Side-chain swaps in a nanobody against a DUF6314 protein

The target was a DUF6314 domain-containing protein from Rhodobacterales.

Target sequence: MRRNALAGQGGPGLADFAGRWALSRVIDDALAGQRLMAEGFAQLAPDAQGLVYDETVELQLADGQRLNGTRRYLWRADPAGGIAVHFADGRLFHRIAPGGVTSEDRHDCAPDLYVGAYDFTAWPMFRVVWQVRGPRKDYRMETLYRPA

Starting nanobody, numbered sequentially along the chain: EVQLQASGGGLVQAGGSLRLSCAASGRLFSRYAMAWFRQAPGKEREFVTAIRRDGKPLSYTDSVKGRFTISRDNAKNTVYLEMNSLKPEDTAVYYCATSFDGDLSDDSDDPGEYYWGQGTQVTVSS

Backbone model:
């Protein structure tokens, strides 16, 4: 009960994400017929307007080959509550809703659709699932984050 | 095994030319888009250009239009960046990248979905 007080009483706020996170990721790519796995870290560091999300991972392909990956997002307090997540160029990507232990949002980038779901029920561990569908995309990406 | 590793960098005088290459496994090359990014000292990594798996080049960042050309050779599992009329501001580490989304569209310019190999240094002296 009290273990979930932060998540259960409003979920994590923007500041609660600050810091370094270990991550593990599984990508099930139905069109390519592959399962891909990644391990790495995400840093959420303060800037003048919120947090900068910087991720570095090593992706392991099905045949054992390894690639490095990086991603950057800008995390901002949403005036309506919750968090607005932007691409590095400032365009809105999706929102994390205020007040809940779960959140789901869509990013419509025609012809593709991204559906993202956050699960904070085991905070400070959290899980993010992206389901991506389009004429040439069909994959599910699941990431587990742990405080580092 | 083969990684996305850019090669062919070096020191060149302004106005000169270089050809960068990036070898990949056939599984990566044949199924996915390939891209070039660069990172100048003190700057963030920026998109340069990309090429679809069918060989159609996408847009180039404005500063390189008309000077750089991307191509791919499916027989060699290699993507190239031909760089002509080089300027000192082209000095950067250049990275070869792939996207598992397969295609890039006019609406799909999210660099956060690319995965990178090792970079190669290009230095253009005045």

Every structure and outcome here was predicted by computer, and nothing rests on a binding measurement.

The first candidate, S105N/Y115Q, underperformed the starting design in silico. Both positions lay in the binder's CDR3. S105 had only grazed the target's A110 and P111, but Y115 had rested against target strand residues L59, L67, N68 and G69 and hydrogen-bonded to R71. The candidate could not be placed reliably on the target. Glutamine can hydrogen-bond but has no ring to cover leucines, so losing the tyrosine was the likelier cause. The starting design remained the baseline, the design to beat.

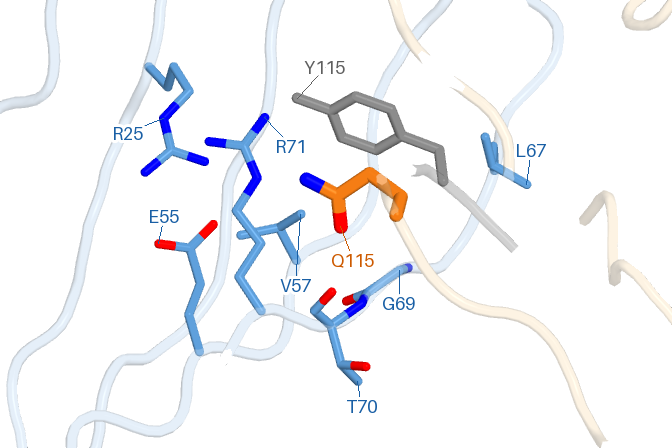
Y115Q near target L67, G69 and R71, with the old side chain in gray, the new one in orange and target residues in blue. In every panel, a dashed line is a polar contact in that particular model; the description keeps to bonds found in a majority of the models.

L28R/Y114W also underperformed in silico. The binder's L28, in CDR1, had brushed target L61, and its Y114, in CDR3, had brushed G69 and T70. Again no dependable binding mode emerged. A charge beside a leucine or a bulkier ring beside the strand might have been unwelcome, but such faint contacts did not explain the result.

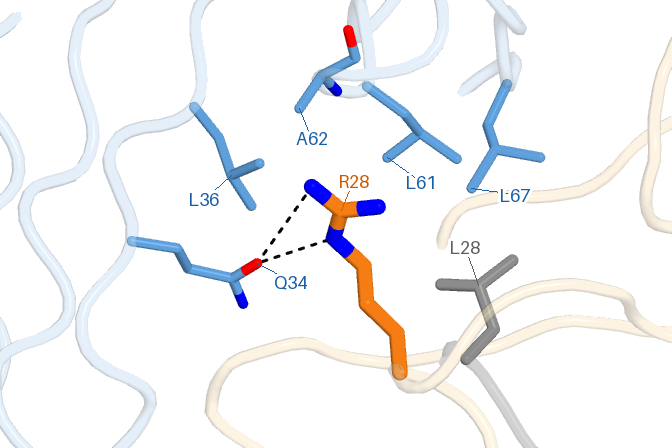
L28R with target Q34, L36, L61 and L67.

With D107T/Y115E, the baseline was again underperformed in silico. The binder's D107, in CDR3, had made only glancing contact with target C109. Glutamate at 115 could in principle have paired with target R71, but it meant offering a charge to L59 and L67 in place of a ring. The model settled on no clear arrangement of the two proteins.

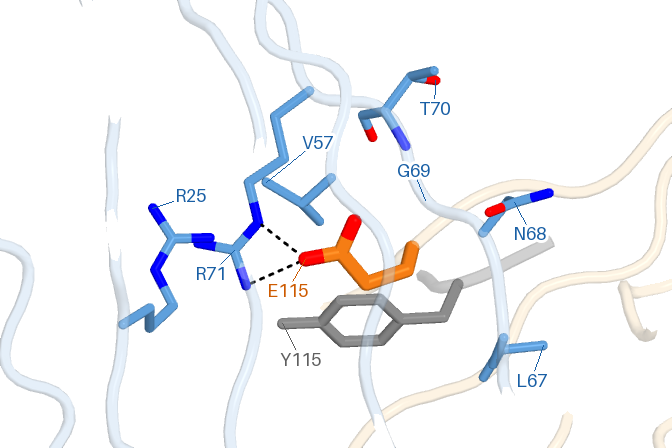
Y115E with target V57, L67, G69 and R71.

Next came R31Y/Y115V, which underperformed in silico. The binder's R31, in CDR1, had lightly touched the target loop at L31 and A32. Valine kept position 115 hydrophobic, yet the docking was uncertain here too. I would infer that a short, branched side chain could neither span the tyrosine's patch nor replace its hydrogen bond, though the partner swap could also have contributed.

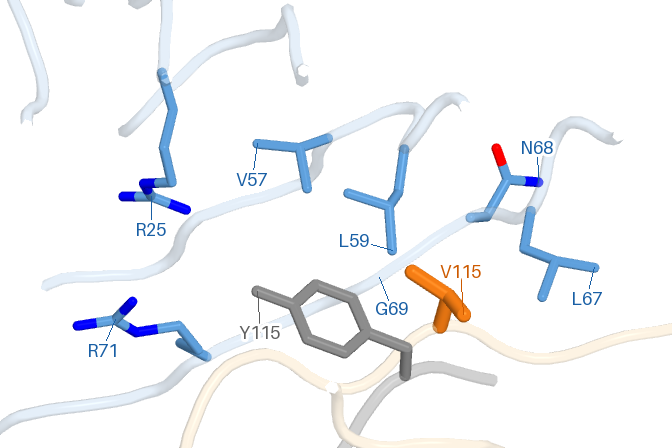
Y115V with target L59, L67, G69 and R71.

S105D/G112A, both in CDR3, performed on a par with the baseline in silico. Position 105 traded a faint contact with target A110 and P111 for a faint one with R136. The binder's G112 had made a backbone hydrogen bond to target R71, whereas alanine held no lasting contact. Elsewhere, binder R27 met target Q34 and binder P111 met F87, while binder D101 lost a hydrogen bond to the target's Y114 and binder D109 moved away from the like-charged D89. Gains and losses may have cancelled, and neither swap was kept.

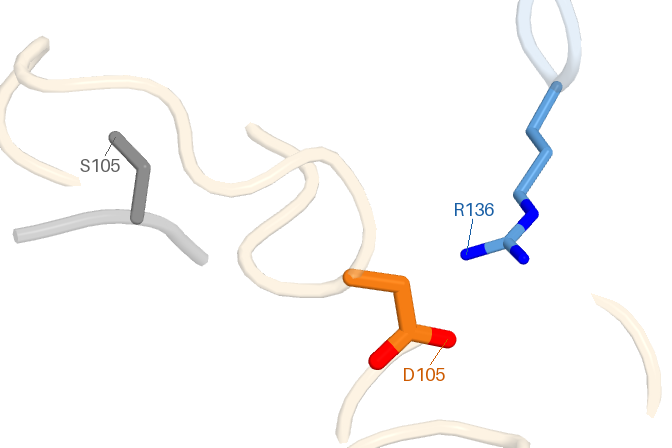
S105D beside target R136, with the old binder overlaid on the new pose.

The single CDR3 swap S108M matched the baseline in silico. Neither serine nor methionine engaged the target consistently, so the added hydrophobic surface apparently had nothing to cover. Binder Q3 gained contact with target L61, and D101 and D109 changed as in the previous candidate. The serine stayed.

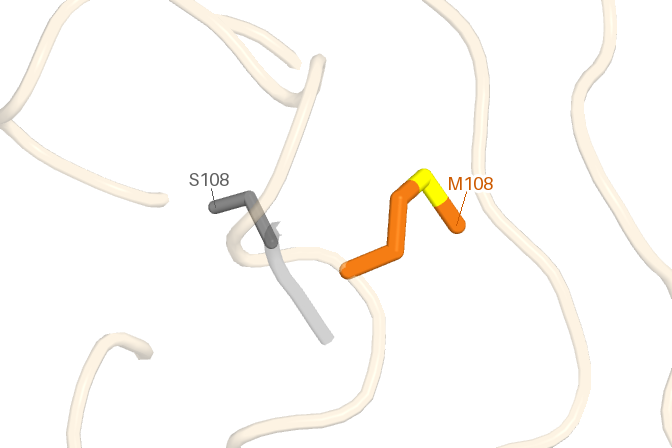
S108M, with the old binder overlaid on the new pose and no target residue near enough to draw.

D110E/Y115V underperformed in silico. The binder's D110, in CDR3, had leaned on target F87, and glutamate kept its charge on a longer arm. No trustworthy complex was found, so there were no new contacts to read. Removing Y115 had now accompanied this outcome alongside several different partners, which pointed to the tyrosine without isolating it.

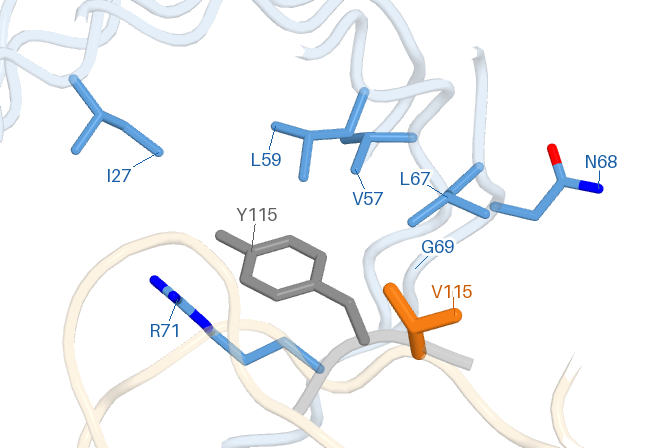
Y115V with target V57, L59, L67 and R71.

P111N, in CDR3, outperformed the baseline in silico. Proline had only skimmed target T70. Asparagine lay against F87 and hydrogen-bonded to D89, both in a target loop, and its amide suited an aspartate partner in a way proline's ring could not. The repulsion between binder D109 and target D89 also disappeared, but that had happened before without benefit, so the new contacts seemed the better explanation. This candidate became the baseline.

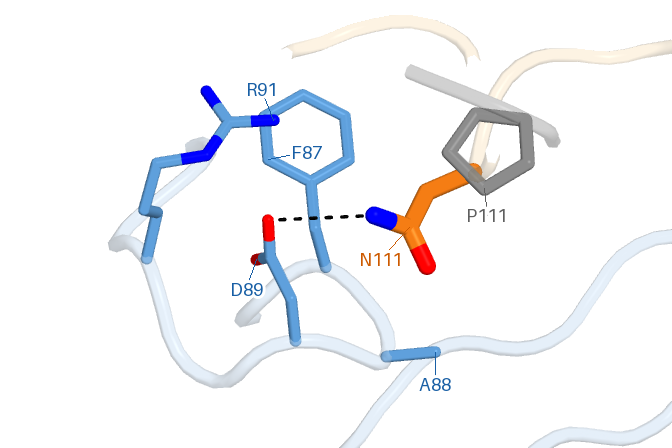
P111N with target F87, A88, D89 and R91.

On that background, L28I/R53A came out level in silico. Isoleucine sat against target L61 just as leucine did in the new baseline. The binder's R53, in CDR2, had pressed against target R136 and hydrogen-bonded to its backbone, at the price of bringing positive charges together. Alanine hardly reached R136, perhaps shedding benefit and cost alike. The pair was set aside.

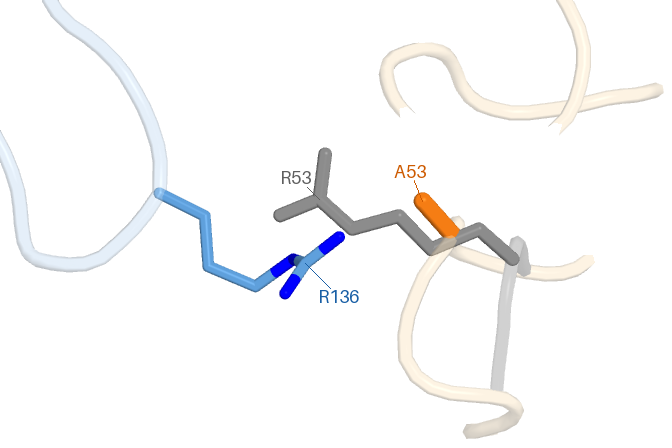
R53A beside target R136.

Y32H/D101L likewise left in silico performance about unchanged. In CDR1, the binder's Y32 had hydrogen-bonded to target D29 and Q34, while the shorter histidine kept no stable contact, and neighboring R31 lost its contact with target A32. In CDR3, D101 gave up a salt bridge to target K137 and a hydrogen bond to the target's Y114, but also escaped the like-charged D112. Leucine nestled against target I27, Y139 and M141, with a backbone hydrogen bond to Y139. That hydrophobic fit may have offset the polar losses, but the baseline stood.

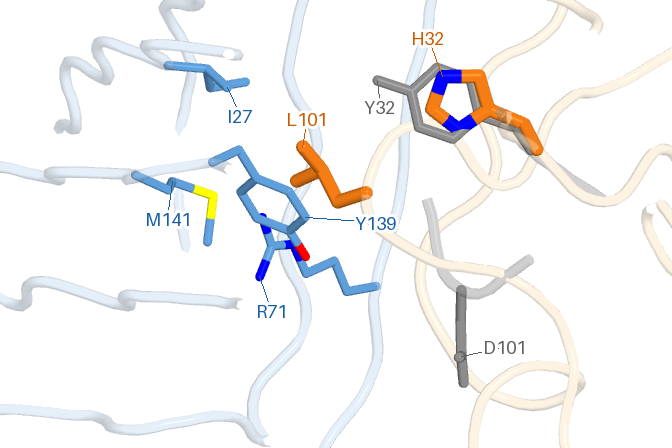
D101L, from the Y32H/D101L candidate, with target I27, R71, Y139 and M141 and the old binder overlaid on the new pose.

The CDR1 pair L28I/S30K outperformed the baseline in silico. Position 28 still lay against target L61, and position 30 had no persistent contact as either serine or lysine. The one addition was distant, a salt bridge from binder D107 to target R91. The local contacts did not account for the gain, and since neither swap was tried alone, neither could take the credit. Both were carried forward.

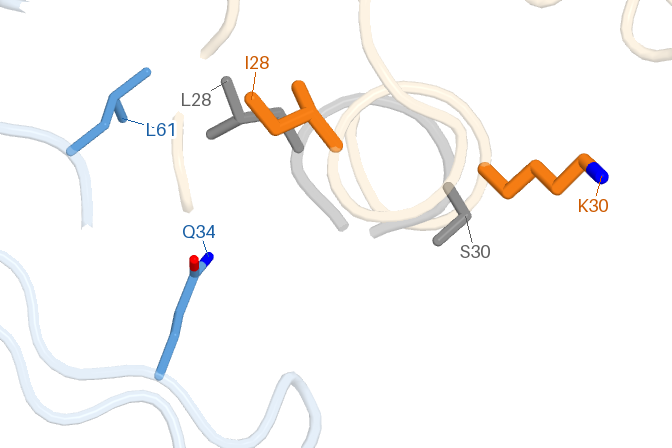
L28I/S30K with target Q34 and L61.

R31Y/E113Q then outperformed that new baseline in silico. By now the binder's R31 had a salt bridge to target D29 and a hydrogen bond to the backbone of R136, and tyrosine retained only its packing against L31 and A32. In CDR3, E113 had formed a salt bridge with target R71 and touched M141, whereas glutamine simply lay along R71. The bridge from binder D107 to R91 went too. A tally of contacts would not have forecast an improvement. Possibly neutral side chains were cheaper to bury, since charged groups pay heavily to leave water. Both swaps joined the baseline, and the result suggested that Y115V had been the trouble in R31Y's earlier pairing.

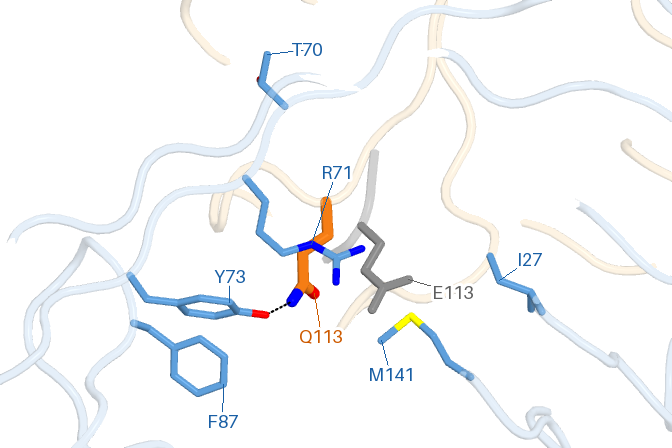
E113Q with target I27, R71, F87 and M141.

For R27S/D101V, the in silico result was a tie. The binder's R27, in CDR1, had touched target Q34 and hydrogen-bonded to the backbone of G33, and serine kept neither contact. D101, now salt-bridged to target R71, lost that pairing as valine but still touched Y139. Binder D103 gained a backbone hydrogen bond with R136, while binder D109 approached the like-charged D112, and binder Y32 and R53 lost packing on A32 and R136, respectively. Neither swapped side chain appeared indispensable, but the baseline was retained.

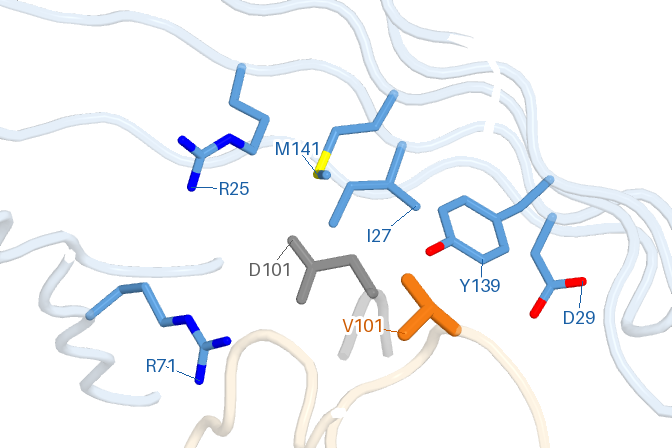
D101V with target I27, R71, Y139 and M141.

R52K, in CDR2, made no appreciable difference in silico and was dropped. Lysine, like arginine, left a positive charge near target R136, so the presumed repulsion remained. Binder Y115 also slipped off target N68, with no evident cost.

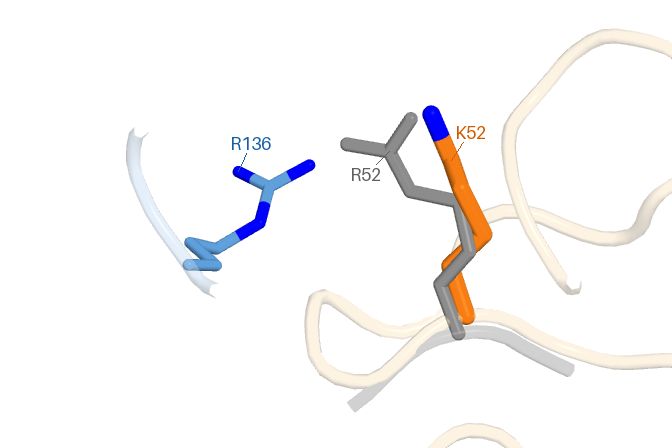
R52K beside target R136.

S105G also ran even with the baseline in silico. This CDR3 serine had flickered against target C109, P111, D112 and R136, and glycine only grazed K137. The position seemed to contribute little either way, and the swap was not adopted.

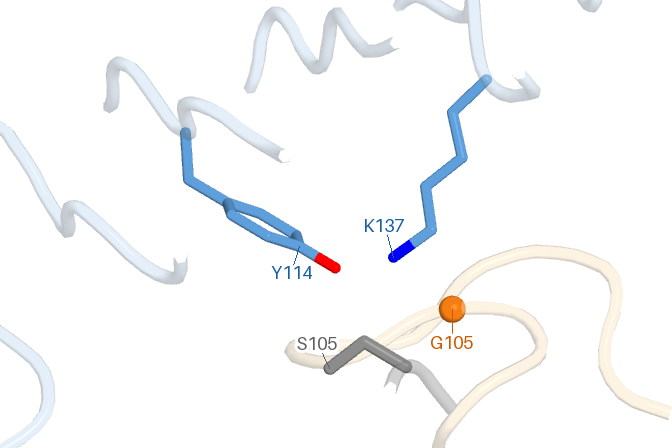
S105G with target Y114 and K137, with the old binder overlaid on the new pose.

Y32W/R52Y underperformed in silico. At binder position 32, tryptophan kept the hydrogen bond to target D29, lost the one to Q34, and moved its packing from D29 and A32 to L36 and L59. The binder's F100 lost those same leucines and met target I27 instead. Tyrosine at 52 replaced charge repulsion with packing against target R136, which also gained a salt bridge from binder D54 but lost contact with binder R53. Binder I28 picked up contact with L61. My reading is that the larger ring displaced F100 from its hydrophobic patch, though the two swaps were never separated.

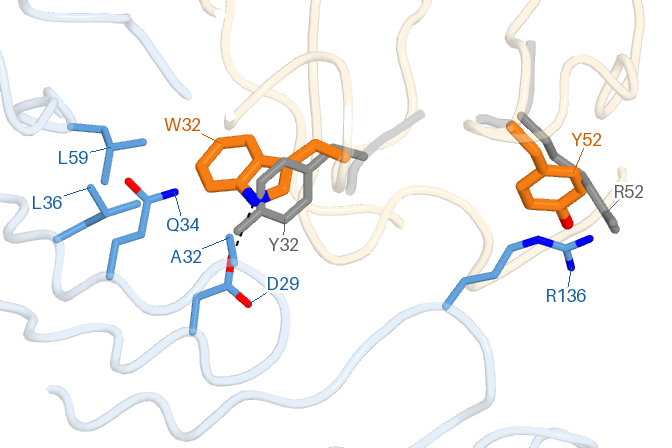
Y32W/R52Y with target D29, Q34, L36, L59 and R136.

The best design overall therefore carried L28I/S30K/R31Y/P111N/E113Q. It outperformed the start by a wide margin in silico, although its predicted interface was only moderately confident.

Its sequence was: EVQLQASGGGLVQAGGSLRLSCAASGRIFKYYAMAWFRQAPGKEREFVTAIRRDGKPLSYTDSVKGRFTISRDNAKNTVYLEMNSLKPEDTAVYYCATSFDGDLSDDSDDNGQYYWGQGTQVTVSS

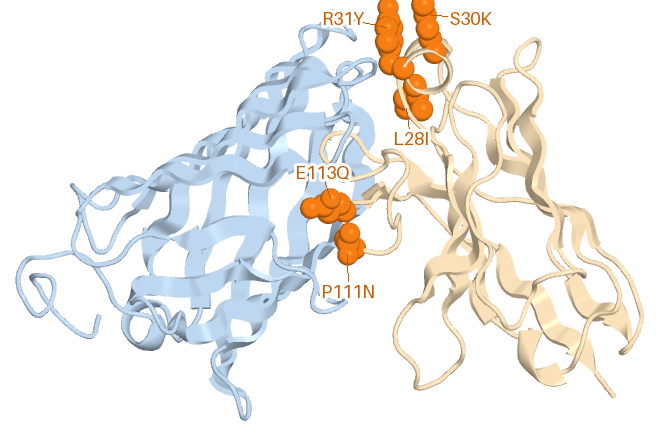
The whole final complex, with the target in pale blue, the binder in pale orange and the side chains that differ from the start as orange spheres.

So what did this target want? The predictions favored aromatic cover for its strand leucines, with binder F100 over L36, L59, L61 and L67, and binder Y115 over L59 and L67 through G69. Framework residues extended that surface: Q3 met target L61 and Q65, L4 met L67, and W116 lay along N68 to T70 with a backbone hydrogen bond to N68. In CDR1, tyrosines suited the target's D29 to Q34 stretch, with Y31 packing and Y32 also hydrogen-bonding.

Around that core, the models favored neutral amides: N111 against target F87, although its hydrogen bond to D89 did not persist in the final model, and Q113, as part of a paired swap, along R71. Acidic binder residues met target arginines, E44 with R72, D101 with R71 and D106 with R136, but position 101 also tolerated hydrophobic side chains, and positions 105 and 108 offered little. The predictions argued against replacing Y115 with glutamine, glutamate or valine, against crowding F100, and, less clearly, against the L28R/Y114W pair.